# Nanobody mutations against a DUF2795 protein

Target, the DUF2795 domain-containing protein of Methanosarcina horonobensis: MPVSAGVRKHKIWGKTMQTSPASVQKTLKDIEYPAEKRDLVEHARQHDASDDVINAIKNLPDKAYTSAADVNKELEDK

Starting nanobody: QVQLQESGGGLVQAGGSLRLSCAASGSTFSIRSMGWYRQAPGKQREFVAISWGSGNQVAGSVKGRFTISRDNAKNTVYLQMNSLEPEDTAVYYCNVKTDLGRYWGQGTQVTVSA

Computed backbone of the complex, before any changes:
């Protein structure tokens, strides 16, 4: 089944976790740049981000993130 | 604590060049990045360039015209701005990130006349 057809909350250990760039950016609103990955994770936790959002951020490359657009670029390359 | 000393701004004609400098002093052993942002009147502050331990990053809008370099012995970052255009007019801010936090310079005005 395509992932887009079945967003299932009960997919406990399946590899298909759906996190949109919009959800990540909503969580990272008001973050101060430049930021590294650990800063993004900390900010997301402080704003009650879901585990899916936090995991998406943890999977980003280790680099300096210089803007919201920079983060989006790396999310889209996944 | 980190103190920043910016220099090199000013007035230049279109097509000209400027070199900005930002020297960091104080608790500089933990510097992780040094870079530049700019803010034009009525616009949001935008990224220009950053030197990070894994390399340099430059905004697409200035790629090929601006170059960032760093002198680690002096804890100084440089922004070489070539082929300047009126739209480069802005206050340029040095940014330094350490293990202790983020530090911003007071800004230096760059004005590019037609």
């Amino acid at each position: 089944m395509p992932v887009s057809a079945g967003v299932r909350k009960h997919k406990i250990w399946g590899k298909t976790m759906q996190t949109s760039p919009a959800s990540v950016q909503k969580t990272l609103k008001d973050i101060e740049y430049p930021a590294e990955k650990r800063d993004l994770v900390e900010h997301a936790r402080q704003h009650d981000a879901s585990d899916d959002v936090i995991n998406a951020i943890k999977n980003l490359p280790d680099k300096a993130y210089t803007s919201a657009a920079d983060v989006n670029k790396e999310l889209e390359d996944k | 604590q980190v103190q920043l000393q910016e220099s090199g701004g000013g007035l230049v004609q279109a097509g000209g060049s400027l070199r900005l400098s930002c020297a960091a002093s104080g608790s500089t052993f933990s510097i992780r990045s040094m870079g530049w942002y700019r803010q034009a009147p009525g616009k949001q502050r935008e990224f220009v360039a950053i030197s990070w331990g894994s390399g340099n990053q430059v905004a697409g809008s200035v790629k090929g015209r601006f170059t960032i370099s760093r002198d680690n012995a002096k804890n100084t970052v440089y922004l070489q701005m070539n082929s300047l255009e009126p739209e480069d007019t802005a206050v340029y801010y040095c940014n330094v990130k350490t293990d202790l936090g983020r530090y911003w310079g007071q800004g230096t005005q760059v004005t590019v006349s037609a």

The site comprised target loop residues Glu32 to Glu36, Lys63, Ala64 and Thr66, with helical Arg38, Asp39 and Asp70. Numbering is sequential along each chain, and residues are the binder's unless marked as the target's. All structures and binding changes came from a computational model, not from measurement.

## 1. Position 52

Tryptophan gave way to tyrosine at CDR2 position 52, rendering the binder less sticky in the model. Trp52 had rested against target Glu36 and Ala64. The mutant could not be placed reliably, leaving the cause unclear.

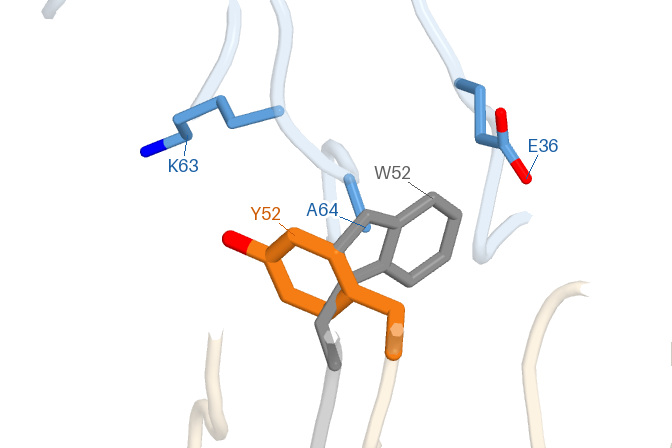
Tyrosine (new, orange) in place of Trp52 (old, gray), with target Glu36, Lys63 and Ala64 (blue). Only one of the repeated predictions is pictured each time, with dashes for its possible hydrogen bonds; the discussion ignores those that don't recur across predictions.

## 2. Positions 32 and 95

Lysine in place of Arg32 (CDR1) and tryptophan in place of Asn95 (CDR3) reduced predicted binding. Arg32 had formed a salt bridge with target Glu36, and Asn95 had touched target Pro34. Shorter reach or added bulk may have hurt, but the new arrangement was uncertain.

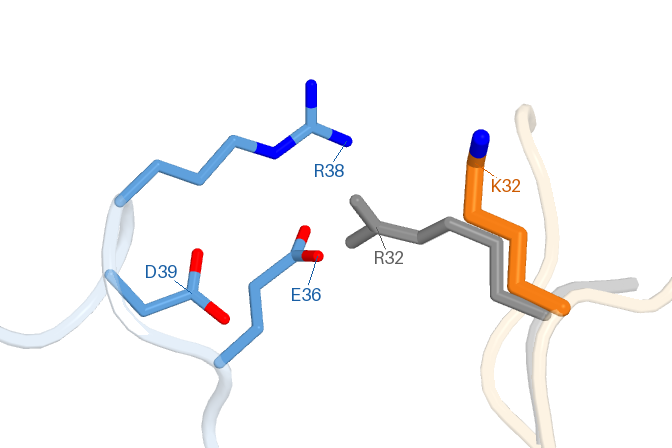
Lysine in place of Arg32, overlaid on the parent pose, with target Glu36, Arg38 and Asp39.

## 3. Positions 32 and 50

Isoleucine in place of Arg32, with leucine in place of Ile50 (CDR2), was a predicted setback. Isoleucine could not supply Arg32's salt bridge, and leucine reshaped a side chain that had met target Pro34 and Ala64. No dependable structure emerged.

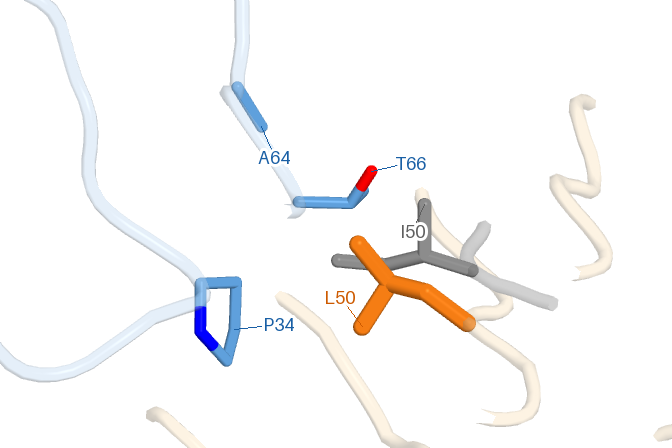
Leucine in place of Ile50, with target Pro34, Ala64 and Thr66.

## 4. Positions 33 and 97

Isoleucine in place of Ser33 (CDR1) and leucine in place of Lys97 (CDR3) made for a better predicted binder. Ser33 had lacked a stable contact, whereas Ile33 covered target Pro34, Ala35, Glu36 and Ala64. That packing plausibly outweighed losing Lys97's salt bridge to target Asp39, which Leu97 only grazed. This mutant became the parent sequence.

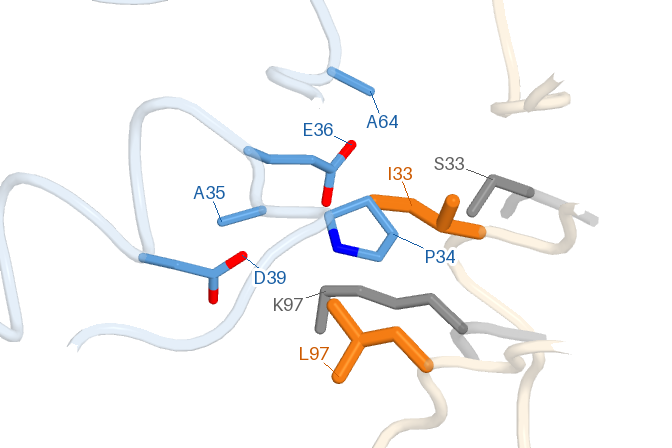
Isoleucine and leucine in place of Ser33 and Lys97, with target Pro34, Glu36 and Asp39.

## 5. Position 50

With tryptophan in place of Ile50, the nanobody was predicted to bind far worse than the parent sequence. Ile50 had fitted against target Pro34, Ala64 and Thr66, perhaps leaving no room for a double ring, though the mutant's placement was unresolved.

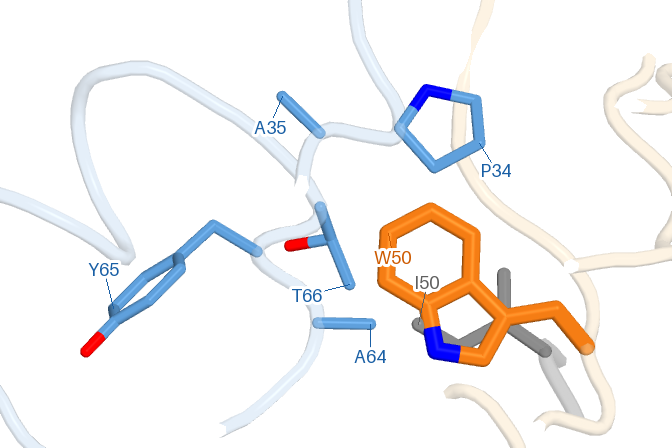
Tryptophan in place of Ile50, with target Pro34, Ala64 and Thr66.

## 6. Position 50

Tyrosine in place of Ile50 rendered the modelled binder less sticky. Its contacts were uncertain too, but the losses with leucine, tryptophan and tyrosine suggested that this spot suited isoleucine's compact, beta-branched shape.

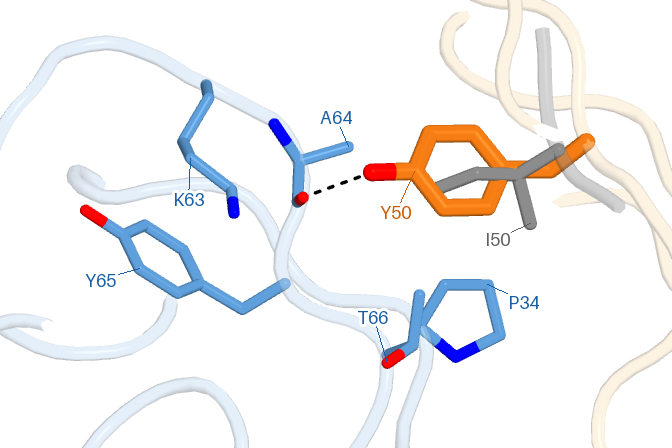
Tyrosine in place of Ile50, with target Pro34, Ala64 and Thr66.

## 7. Positions 33 and 97

Phenylalanine in place of Ile33 and aspartate in place of Leu97 sharply reduced predicted binding. No trustworthy complex resulted. The ring may have disrupted packing around target Pro34, while aspartate may have repelled target Asp39.

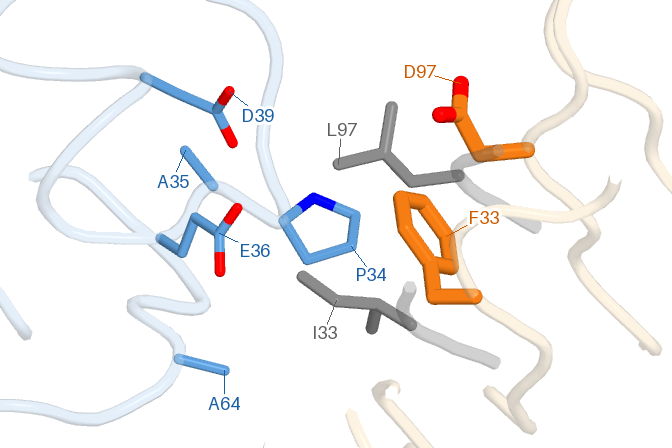
Phenylalanine and aspartate in place of Ile33 and Leu97, with target Pro34 and Asp39.

## 8. Position 33

Phenylalanine alone in place of Ile33 was a computed setback, again without a settled orientation. The ring probably fitted poorly where isoleucine had lain along target Pro34 to Glu36. The smaller loss implied that Asp97 had added harm in the previous mutant.

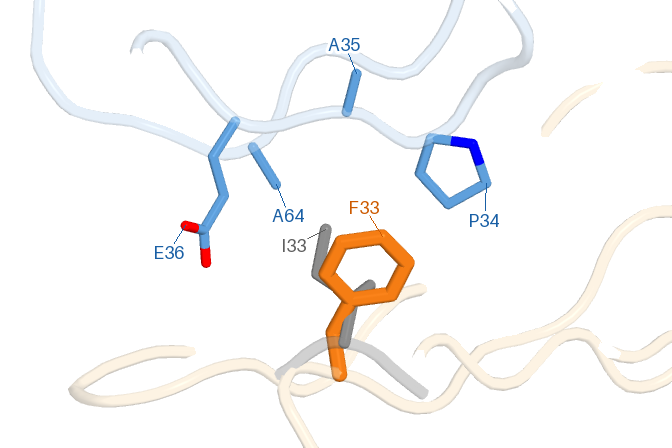
Phenylalanine in place of Ile33, with target Pro34, Ala35, Glu36 and Ala64.

## 9. Position 54

Glycine in place of Ser54 (CDR2) made for a better predicted binder and was carried forward. Neither residue held a target contact, so the effect was presumably indirect, perhaps through loop flexibility. Trp52 regained target Glu36 and Gln57 regained its hydrogen bond to the target Ala64 backbone, while Ile33 and Ile50 lost some packing.

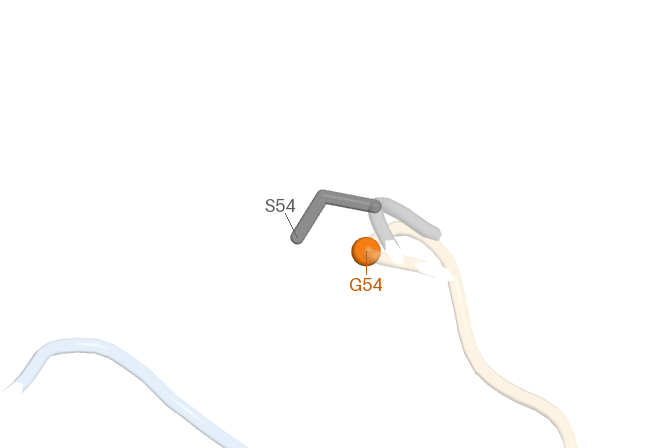
Glycine in place of Ser54, with no target residue near enough to draw.

## 10. Positions 32 and 102

With leucine in place of Arg32 and aspartate in place of Arg102 (CDR3), predicted binding was far worse. Arg32 had paired with target Glu36 and Asp39. Arg102 had paired with target Glu32 and hydrogen-bonded to the target backbone from there to Pro34. The new contacts were unknown, but losing positive charge probably suited this acidic patch badly.

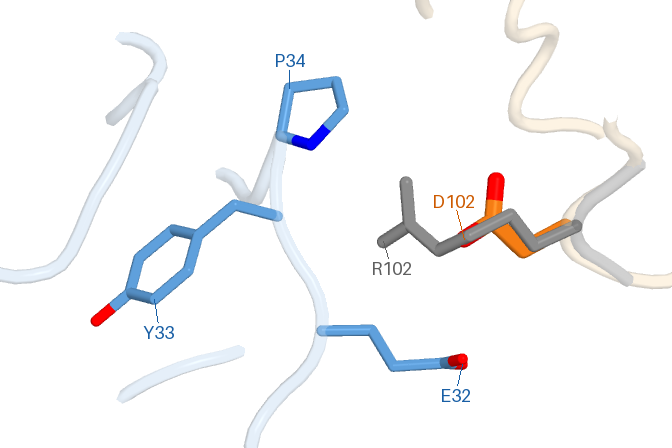
Aspartate in place of Arg102, overlaid on the parent pose, with target Glu32, Tyr33 and Pro34.

## 11. Positions 95 and 102

Phenylalanine in place of Asn95 and leucine in place of Arg102 rendered the modelled binder far less sticky. Both lay against target Pro34, but Arg102's salt bridge and hydrogen bonds vanished, and Ile33 and Ile50 left that proline. Nonpolar contact apparently could not replace the polar network.

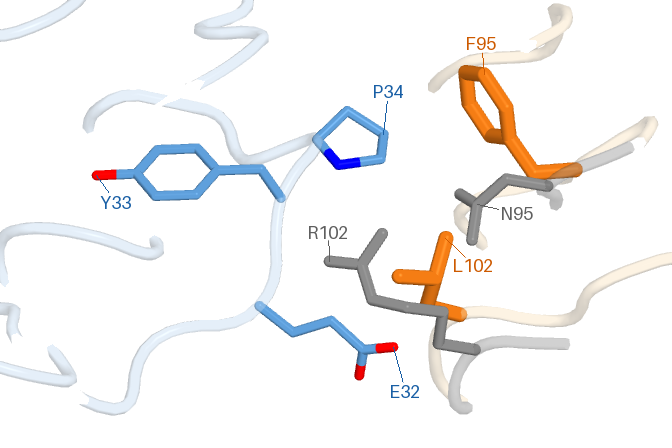
Phenylalanine and leucine in place of Asn95 and Arg102, with target Glu32 to Pro34.

## 12. Positions 33 and 102

Arginine in place of Ile33 and histidine in place of Arg102 greatly reduced predicted binding. The geometry was undetermined. Arginine may have been ill suited to nonpolar target Pro34 and Ala35, and histidine too short for Arg102's bonds.

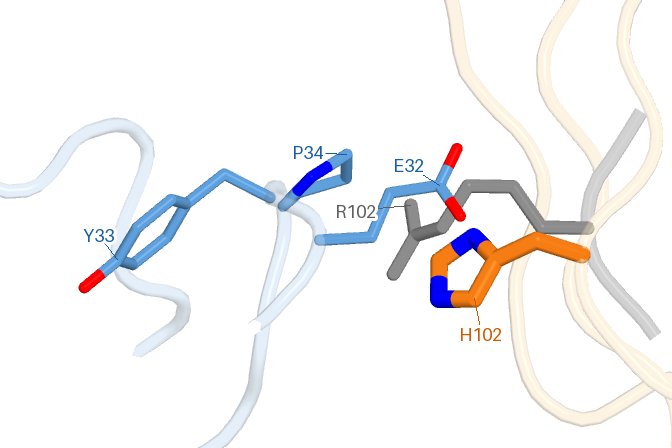
Histidine in place of Arg102, with target Glu32 to Pro34.

## 13. Position 102

Lysine in place of Arg102 was a predicted setback. It kept hydrogen bonds to the backbone of target Glu32 and Pro34, but lost the salt bridge and its hold on target Tyr33. Charge alone seemed insufficient without arginine's broad, hydrogen-donating guanidinium group.

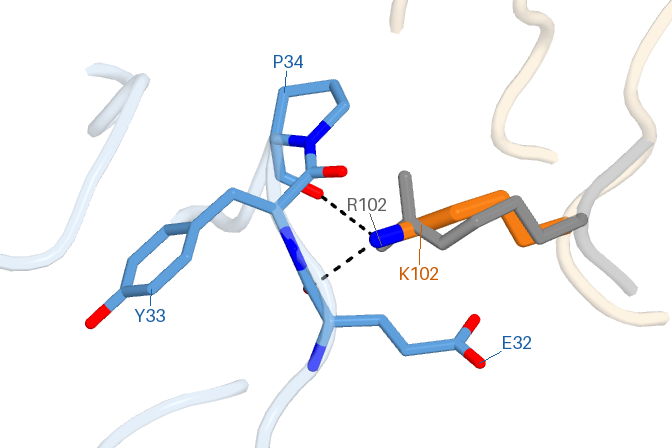
Lysine in place of Arg102, with target Glu32 to Pro34.

## 14. Positions 52 and 97

Leucine in place of Trp52 and arginine in place of Leu97 made for a far worse predicted binder. Leu52 kept target Ala64 but lost target Glu36 and Lys63. Arg97 formed a salt bridge with target Asp39 and bonded to the target Glu32 backbone, while Arg102 lost its salt bridge. Reduced packing and competition between the arginines were both possible causes.

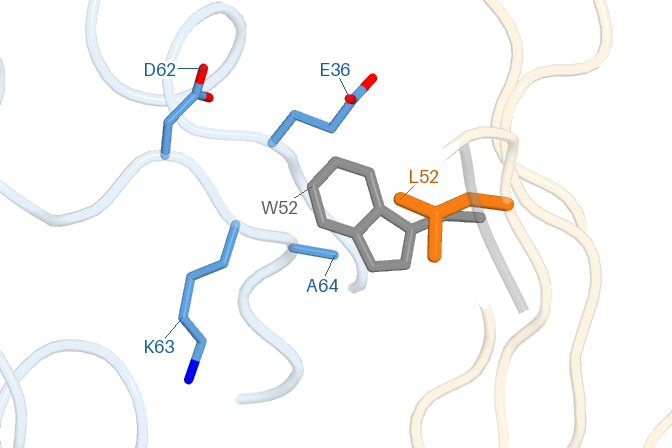
Leucine in place of Trp52, with target Glu36, Lys63 and Ala64.

## 15. Positions 53 and 95

With serine in place of Gly53 (CDR2) and arginine in place of Asn95, the mutant was predicted to bind better, and it became the parent sequence. Asn95 had only brushed the target. Arg95 formed a salt bridge with target Glu32, hydrogen-bonded to the target Tyr33 backbone and lay against target Pro34. Ser53 had no lasting contact, though its contribution was not tested separately.

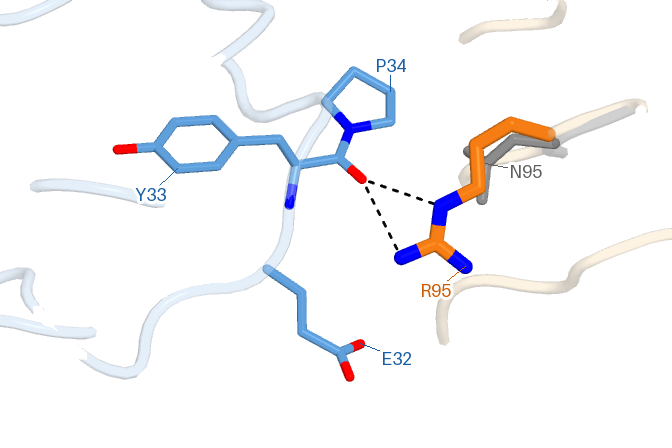
Arginine in place of Asn95, with target Glu32 to Pro34.

## 16. Positions 30 and 52

Glycine in place of Ser30 (CDR1) and tyrosine in place of Trp52 rendered the modelled binder stickier, and both were kept. Tyr52 gave up target Glu36, stayed against target Lys63 and Ala64, and added a hydrogen bond to the latter's backbone. Position 30 engaged nothing consistently. Since the same tyrosine had lost in mutant 1, its value may have depended on the surrounding sequence, or Gly30 may have helped indirectly.

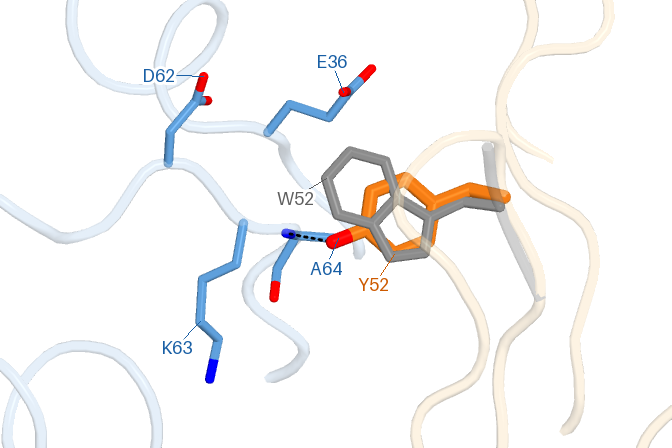
Tyrosine in place of Trp52, with target Glu36, Lys63 and Ala64.

## 17. Positions 32 and 52

Methionine in place of Arg32 and phenylalanine in place of Tyr52 cut predicted binding steeply, leaving no credible placement. The mutations removed the charge that paired with target Glu36 and Asp39, and the hydroxyl available to target Ala64. Either could have mattered.

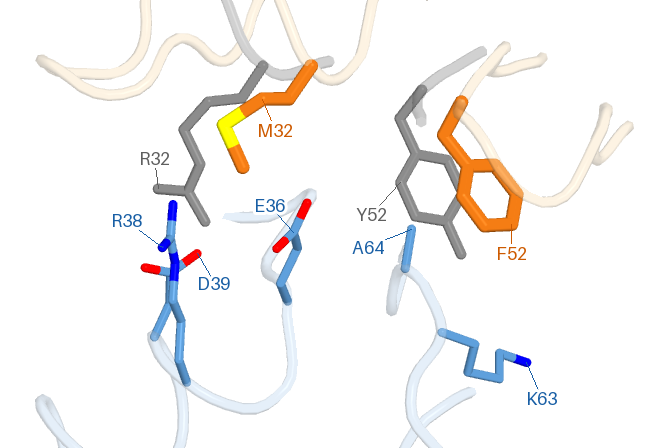
Methionine and phenylalanine in place of Arg32 and Tyr52, with target Glu36, Asp39 and Ala64.

## 18. Positions 95 and 102

Lysine in place of Arg95, with glutamate in place of Arg102, was a large predicted setback. Lys95 reproduced Arg95's contacts, whereas Glu102 lost the hydrogen bonds to the target backbone and set a negative charge beside target Glu32. Glutamate was therefore the likelier cause.

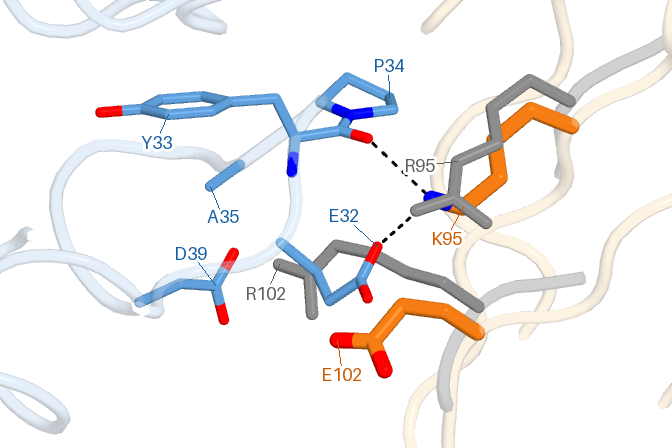
Lysine and glutamate in place of Arg95 and Arg102, with target Glu32 to Pro34.

## 19. Positions 52 and 95

Tryptophan in place of Tyr52 and asparagine in place of Arg95 made for a worse predicted binder. Position 52 lost its hydrogen bond to target Ala64, and position 95 its bonds to target Glu32 and Tyr33, although Arg102 picked up similar ones. Gly30 and Ser53 remained, so Tyr52, Arg95 or both appeared to contribute.

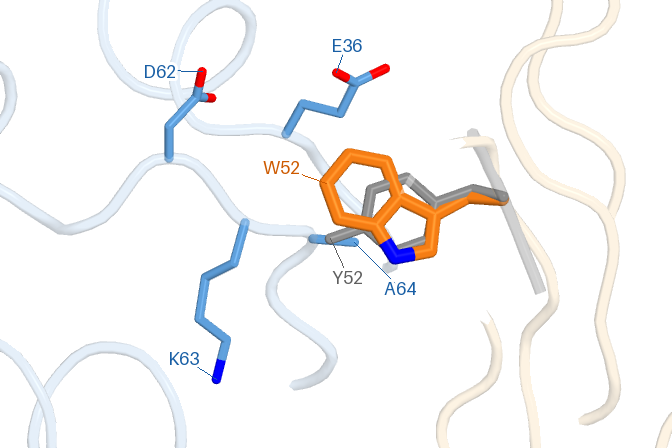
Tryptophan in place of Tyr52, with target Glu36, Lys63 and Ala64.

## Final design and the target's preferences

Mutant 16 was the best overall and was predicted to bind far better than the start. It carried Gly30, Ile33, Tyr52, Ser53, Gly54, Arg95 and Leu97, and its interface was modelled with confidence.

Final sequence: QVQLQESGGGLVQAGGSLRLSCAASGSTFGIRIMGWYRQAPGKQREFVAISYSGGNQVAGSVKGRFTISRDNAKNTVYLQMNSLEPEDTAVYYCRVLTDLGRYWGQGTQVTVSA

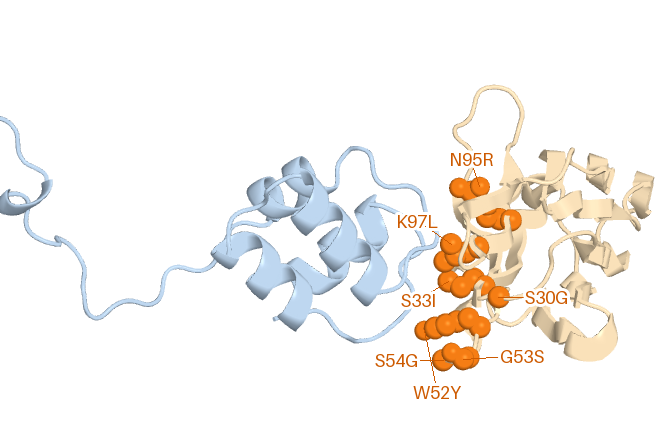
The final complex, with the target pale blue, the binder pale orange and mutated side chains as orange spheres.

The predictions favored positive side chains facing the target's acidic residues and exposed backbone: Arg32 at target Glu36 and Asp39, and Arg95 and Arg102 along target Glu32 to Pro34. At 102, even lysine fell short. They also favored compact hydrophobic residues, with Ile33 on target Pro34 and Ile50 on target Thr66. Tyr52, in the final context, joined Gln57 in hydrogen-bonding to the target Ala64 backbone. Framework Tyr37 and Phe47, never varied, completed the interface around target Pro34 and Thr66, and glycine was preferred at 54 despite making no steady contact.

The predictions disfavored aromatic rings at 33 and 50. They also went against every mutant that removed Arg32 or put an acid at 97 or 102, although those changes always came paired with another mutation.